Varying a nanobody against a bacterial HicB family protein

The target, a HicB family protein or one domain of it: MNTMEYKEYVAKIEYDPEIKLFCGTVINATPNTFYGASVDELEKELANTIEEYFKFCSEKGLKPKKPEVQSVRS

The starting nanobody: QVQLVESGGGLVQAGGSLRLSCAASGFTFSFNAMYWYRQAPGKEREWVAAINAFGTKTEYADSVKGRFTISRDNAKNTVYLQMNSLKPEDTAVYYCYVRLEGKYWGQGTQVTVSA

Predicted structure:
């Protein structure tokens, strides 16, 4: 499993051997990309990425794009 | 569509400085980490530097640490590479790069450092 989640935003994590860093890409909304050297650093970077995205939207008077939330009904 | 356009390359003597720019369009620049790579003649492309979306965290290849500085201006959708104390070994085509759903490269700008 190479994904991480923050406030329902899901990021795919891939290791890049050329730069020796993990790269993250948010996949269930507009792409926000980040990198880090460890799981702990990636978790901090994801959180920072999403919180800065919220701040950007607030400054521009925009609503953040919400990740797809799946409802289960029968 | 994603476009990355590098500029600022040229011929410079060893010990000199150059500043490269990469103008970005077709994606939300301020949401994405940005990268510089280079490719010398007869060599594989190698990573040079990275900067996070906010400009608060940077990483460098060992060969350029202390000499090169990556920065960005999110209001201008531009990433920079300040290259100081240049060496002939720094001679290469320099590429701006972004990783989104796919991998996107600029056309490159030539840097030539003479002895």
């Amino acid at each position: 499993m190479n994904t991480m989640e923050y406030k329902e935003y899901v990021a795919k994590i891939e290791y890049d051997p050329e730069i020796k860093l993990f790269c993250g890409t948010v996949i269930n909304a507009t792409p926000n990309t980040f990198y880090g050297a460890s799981v702990d650093e990636l978790e901090k970077e994801l959180a920072n990425t999403i919180e800065e995205y919220f701040k950007f939207c607030s400054e521009k008077g925009l609503k953040p794009k919400k990740p797809e939330v799946q409802s289960v009904r029968s | 569509q994603v476009q990355l356009v590098e500029s600022g390359g040229g011929l410079v003597q060893a010990g000199g400085s150059l500043r490269l720019s990469c103008a970005a369009s077709g994606f939300t620049f301020s949401f994405n980490a940005m990268y510089w790579y280079r490719q010398a003649p007869g060599k594989e492309r190698e990573w040079v530097a990275a900067i996070n979306a906010f400009g608060t965290k940077t990483e460098y290849a060992d060969s350029v640490k202390g000499r090169f500085t990556i920065s960005r201006d999110n209001a201008k959708n531009t990433v920079y590479l300040q290259m100081n104390s240049l060496k002939p070994e720094d001679t290469a085509v320099y590429y701006c790069y972004v990783r989104l759903e796919g991998k996107y490269w600029g056309q490159g700008t030539q840097v030539t450092v003479s002895a």

The site centres on the target's strand from Thr33 to Tyr35. Nearby lie loop residues Glu18, Ile19 and Thr30 to Asn32, and a glutamate-rich helical surface running from Glu41 to Phe56. Numbering is sequential along each chain, rather than by an antibody convention. All structures and changes in binding here are computer predictions, with nothing measured at the bench. Each mutant is made from and compared with the template, the best design so far. Replacements are always in the binder.

The first mutant combines p.Ser30Met, p.Asn52Tyr and p.Glu59Trp. Ser30 grazes target Phe56, while Asn52 and Glu59 lie against target Tyr35, with Glu59 also reaching Leu21. By the model, it is far less likely to bind. No reliable complex emerges; the added bulk may crowd the interface, but no single replacement can be blamed.

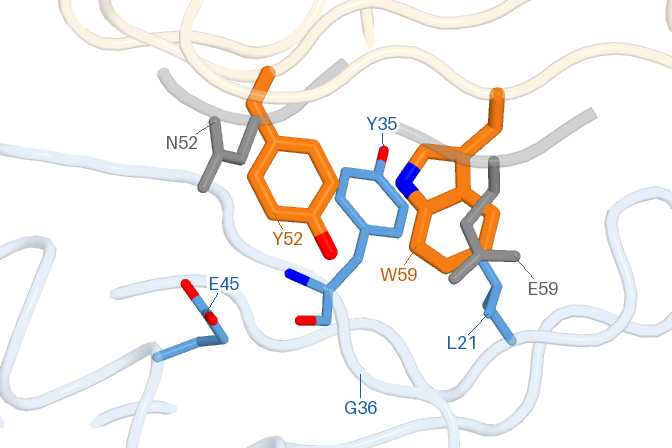
Replacements p.Asn52Tyr and p.Glu59Trp near target Leu21, Tyr35 and Glu45, with old side chains gray, new ones orange and target residues blue. These views use one predicted model apiece and draw its polar contacts as dashes; only those that persist from model to model count as bonds in the text.

Next, p.Asn32Asp changes a CDR1 residue that rests on target Thr33 and hydrogen-bonds to its backbone and side chain. Binding becomes far less likely in the model. Aspartate keeps the hydrogen bonds but loses the packing. Since its shape is almost the same, the likely problem is a negative charge brought against an acidic target.

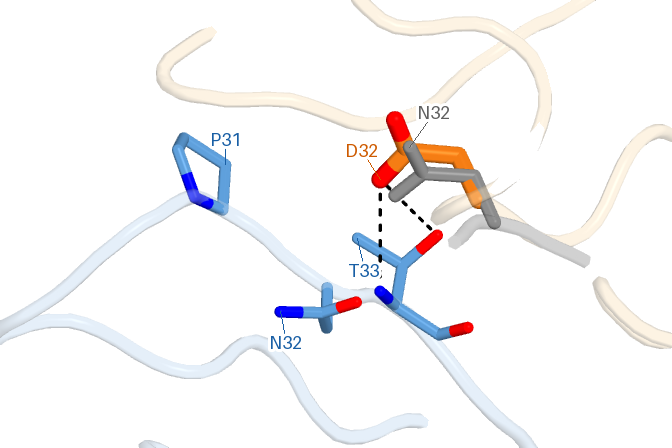
Replacement p.Asn32Asp with target Pro31, Asn32 and Thr33.

With p.Ala50Leu, the change falls on a small CDR2 residue touching target Tyr35. This mutant is more likely to bind, by the model, and becomes the template. Leucine keeps that contact and probably fills the space beside the ring better. Binder Trp47 gains contact with target Glu18, and binder Lys57 adds a salt bridge to target Glu45.

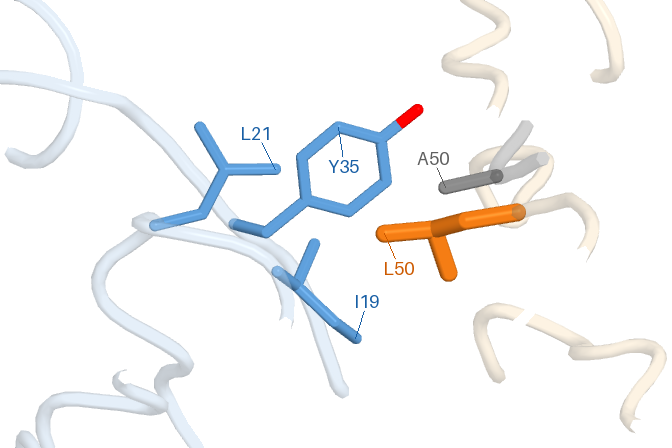
Replacement p.Ala50Leu with target Ile19, Leu21 and Tyr35.

Now p.Phe29Ala, p.Leu50Ala and p.Lys57Val come together. Phe29 has no stable partner, Leu50 and Lys57 touch target Tyr35, and Lys57 also pairs with target Glu41 and Glu45. The model finds this mutant far less likely to bind. Valine still meets target Tyr35 but cannot form the salt bridges, and binder Trp47 leaves target Glu18. Both losses plausibly contribute.

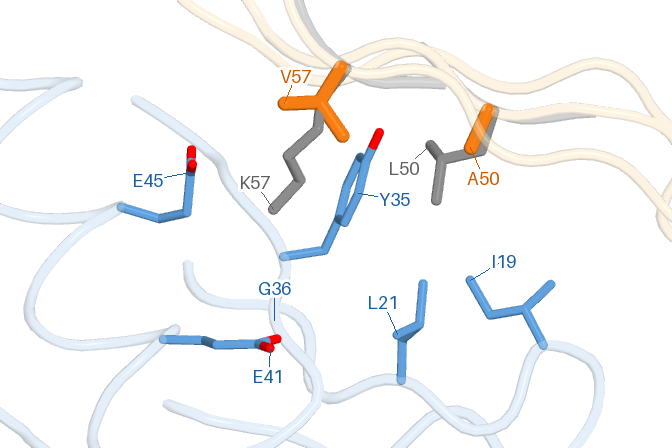
Replacements p.Lys57Val and p.Leu50Ala near target Tyr35, Glu41 and Glu45.

The pair p.Leu50Asn and p.Ala53Met alters the leucine against target Tyr35 and an alanine just brushing target Thr33. The predicted likelihood of binding falls. Asn50 adds a hydrogen bond to target Tyr35 and Met53 reaches target Thr49, but binder Tyr35 loses target Ile19. A polar amide may suit this greasy patch less well than leucine.

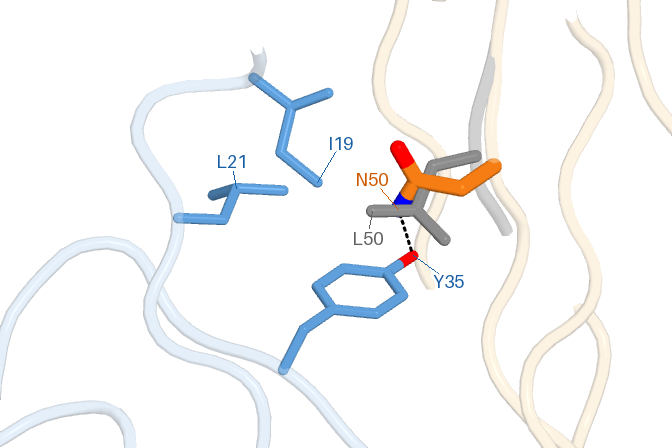
Replacement p.Leu50Asn with target Ile19, Leu21 and Tyr35.

In p.Tyr35Gly, the binder's own Tyr35, which leans on target Ile19, is replaced. The result is less likely to bind, by the model. Glycine makes no lasting contact and binder Trp47 slips off target Glu18. New polar contacts elsewhere apparently cannot make up for the missing ring.

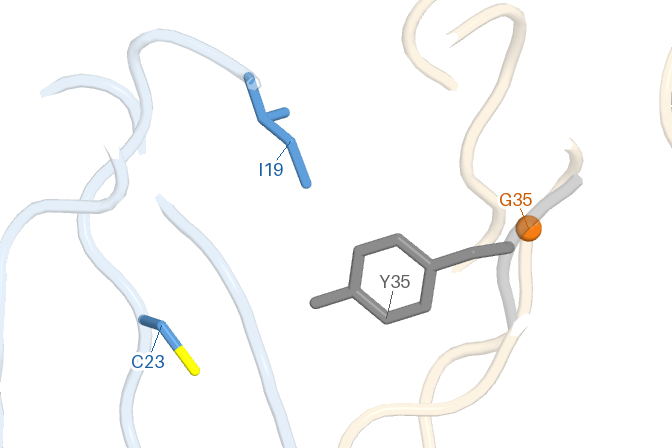
Replacement p.Tyr35Gly with target Ile19 and Cys23.

Another mutant carries p.Leu50Ala, p.Lys57Val and p.Leu100Val, changing the residues around target Tyr35, the partner of target Glu41 and Glu45, and a CDR3 leucine skimming target Thr25. It is predicted to be far less likely to bind. The model cannot place it with confidence, so there are no contacts to interpret, though the recurring changes at 50 and 57 are suspects.

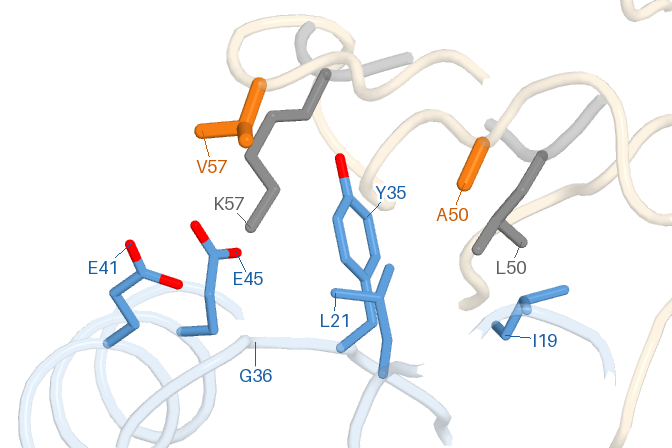
Replacements p.Lys57Val and p.Leu50Ala near target Ile19, Tyr35, Glu41 and Glu45.

Then come p.Phe31Ser, p.Ala53Ile and p.Phe54Leu. Phe31 nestles among target Thr30, Asn32, Tyr53 and Phe56, Ala53 is near target Thr33, and Phe54 covers target Asn48, Thr49 and Glu52. The model rates binding as less likely. Ser31 retains only Tyr53 from that cluster, and Leu54 only Glu52. Ile53 takes over Phe54's partners, perhaps too little to offset the loss of both rings.

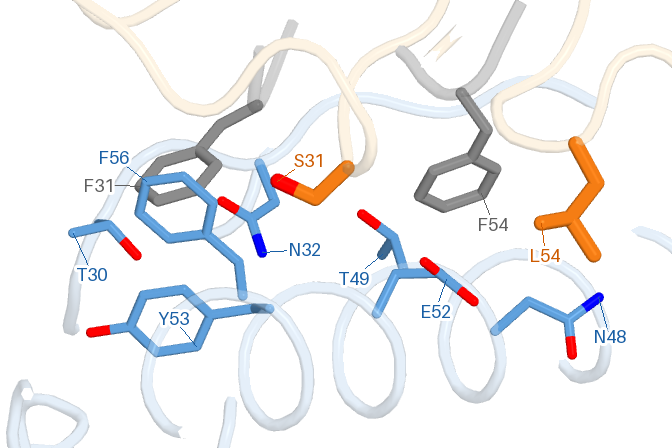
Replacements p.Phe31Ser and p.Phe54Leu near target Thr30, Glu52, Tyr53 and Phe56.

The replacements p.Ala33Ser and p.Lys57Leu affect an alanine touching target Thr33 and Tyr35, and the lysine bridging target Glu41 and Glu45. This mutant is far less likely to bind, according to the model. Ser33 gains a hydrogen bond to the backbone of target Thr33, while Leu57 reaches target Glu45 without a charge to offer. The lost salt bridges are the likelier cause.

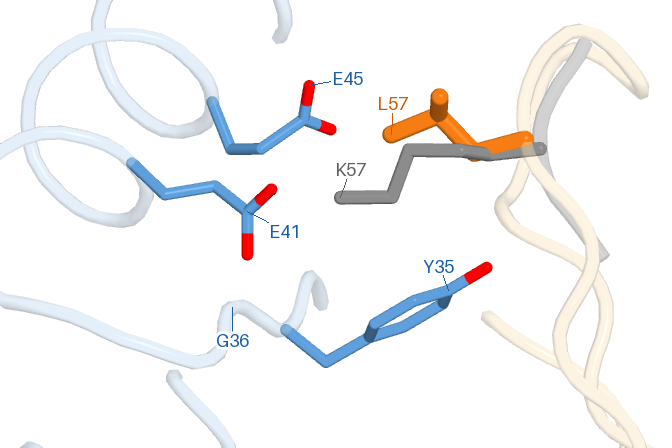
Replacement p.Lys57Leu with target Tyr35, Glu41 and Glu45.

Consider p.Phe31Gln, p.Asn32Ile and p.Phe54His. The phenylalanines lie on the target's helical surface, Phe31 also touching its Thr30 loop, and Asn32 hydrogen-bonds to target Thr33. By the model, binding is about as likely as before, and the template stays. Gln31 keeps its backbone bond to target Thr33 and its contact with target Asn32, His54 keeps target Glu52, and Ile32 settles against target Pro31 and Asn32. That new packing may balance the losses.

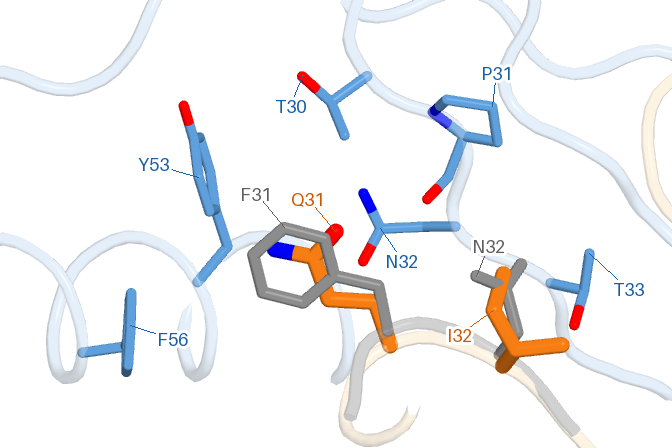
Replacements p.Phe31Gln and p.Asn32Ile near target Pro31, Asn32, Thr33 and Tyr53.

Next are p.Ala33Ile and p.Glu101Leu. Ala33 sits against target Tyr35 with its backbone bonded to target Thr33, and Glu101 hardly reaches target Pro31. The model judges this mutant more likely to bind, so both replacements enter the template. Ile33 spans target Thr33, Phe34 and Tyr35, Leu101 meets target Ile27, and binder Leu50 now reaches target Ile19. Wider hydrophobic cover and the removal of a negative charge could each help.

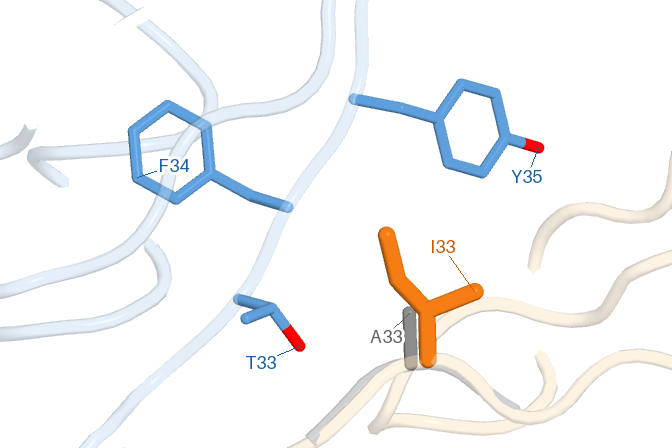
Replacement p.Ala33Ile with target Thr33, Phe34 and Tyr35.

The following mutant has p.Asn32His, p.Asn52Met and p.Leu100Ile. In the template, Asn32 hydrogen-bonds to target Pro31 and Thr33, Asn52 touches target Tyr35, and Leu100 touches target Pro31. Binding is more likely, by the model, and all three are carried forward. His32 rests on target Pro31 and Asn32 while still bonding to Thr33, and Ile100 stays on target Pro31. Flexible Met52 stretches across target Phe34, Tyr35 and Glu45. Broader packing probably helps, though the contributions cannot be separated.

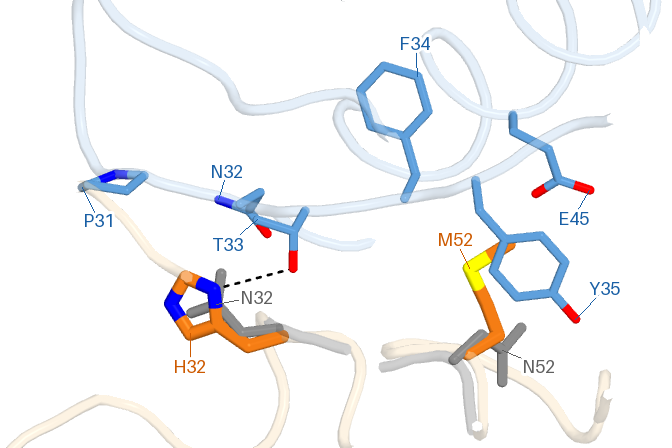
Replacements p.Asn32His and p.Asn52Met near target Pro31, Thr33, Phe34, Tyr35 and Glu45.

On its own, p.Leu50Pro replaces the leucine now touching target Ile19 and Tyr35. The modelled chance of binding drops sharply. Proline keeps only the tyrosine contact, binder Trp47 leaves target Glu18, and binder Glu59 loses its hydrogen bond to target Tyr35. Proline has less reach and, lacking a backbone NH, may also distort the binder's strand.

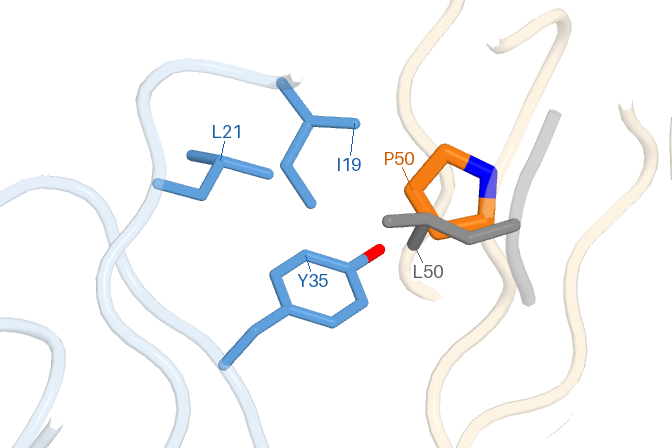
Replacement p.Leu50Pro with target Ile19, Leu21 and Tyr35.

With p.Phe31Val, p.Ile33Leu and p.Thr58Ile, the changes fall on the ring beside target Tyr53 and Phe56, the isoleucine along the target strand, and a threonine with a backbone hydrogen bond to target Tyr35. The model makes this mutant far less likely to bind. Leu33 keeps isoleucine's partners, but Val31 loses the aromatic ones, Ile58 loses the bond, and binder His32 lets go of target Asn32 and Thr33. The accumulated losses may be responsible.

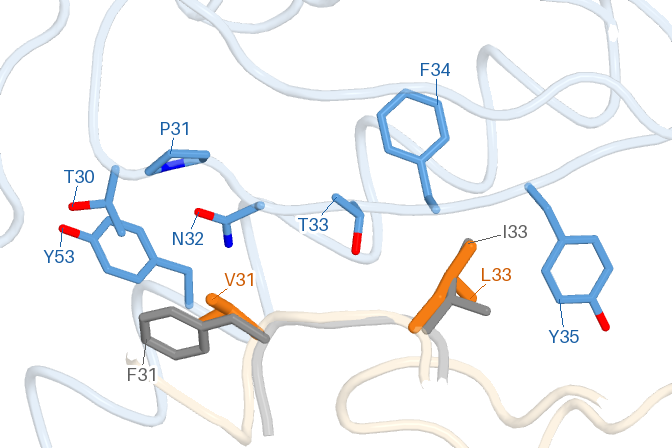
Replacements p.Phe31Val and p.Ile33Leu near target Thr33, Phe34, Tyr35 and Tyr53.

Now take p.Thr28Arg, p.Phe31His and p.Lys57Arg. Thr28 and Phe31 both touch target Phe56, and Lys57 lies on target Tyr35 while pairing with Glu41 and Glu45. This combination is far less likely to bind, by the model. Arg28 moves to target Thr30, His31 loses target Tyr53 and Phe56, and Arg57 keeps only the bridge to target Glu45. Shape at 57 may matter as well as charge, although the CDR1 changes could also explain the drop.

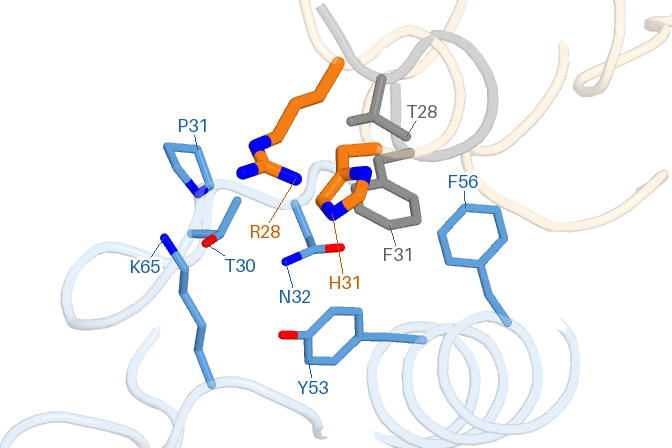
Replacements p.Phe31His and p.Thr28Arg near target Thr30, Asn32, Tyr53 and Phe56.

The set p.His32Asn, p.Leu50Ala and p.Lys57Val alters the contacts with target Pro31 to Thr33, with Ile19 and Tyr35, and with Glu41 and Glu45, respectively. Binding is predicted to be far less likely. No dependable arrangement is found, so the cause is uncertain, but the result matches the other mutants pairing Ala50 with Val57.

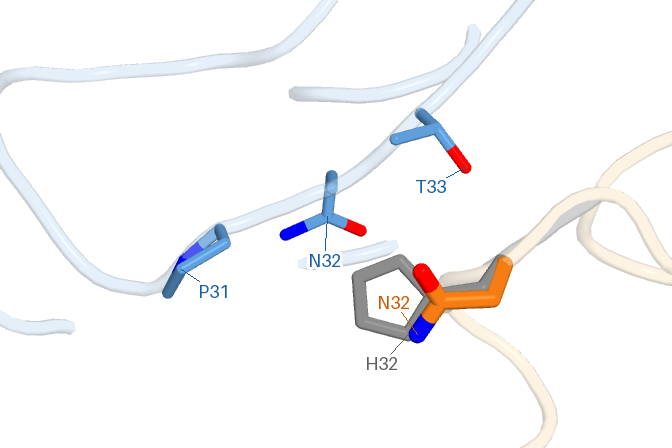
Replacement p.His32Asn laid onto the template's pose, with target Pro31, Asn32 and Thr33.

The best design overall carries p.Asn32His, p.Ala33Ile, p.Ala50Leu, p.Asn52Met, p.Leu100Ile and p.Glu101Leu. By the model, it is far more likely to bind than the starting nanobody, and its interface is predicted with confidence.

Its sequence: QVQLVESGGGLVQAGGSLRLSCAASGFTFSFHIMYWYRQAPGKEREWVALIMAFGTKTEYADSVKGRFTISRDNAKNTVYLQMNSLKPEDTAVYYCYVRILGKYWGQGTQVTVSA

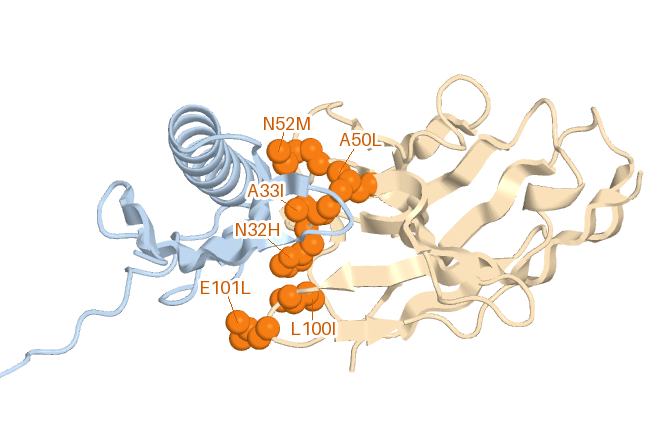
The whole final complex, with the target pale blue, the binder pale orange and the side chains that differ from the start as orange spheres.

The predictions favor a binder that hydrogen-bonds along the target's Thr33 strand and surrounds target Phe34 and Tyr35 with hydrophobic side chains: isoleucine at 33, leucine at 50 and methionine at 52. Of these, only leucine's benefit is shown in isolation. Binder Tyr35 and Trp47 cover target Ile19, while Ile100 and Leu101 end up against target Pro31. Position 32 suits an uncharged residue such as histidine. Phenylalanines at 31 and 54 fit the helical surface, though one mutant does without both at no clear predicted cost.

The predictions also favor lysine at 57, facing target Glu41 and Glu45: every mutant lacking it fares far worse, albeit always with other changes. They argue against aspartate at 32, glycine at 35, and alanine or proline at 50, and more tentatively against asparagine at 50 or large rings at 52 and 59 together.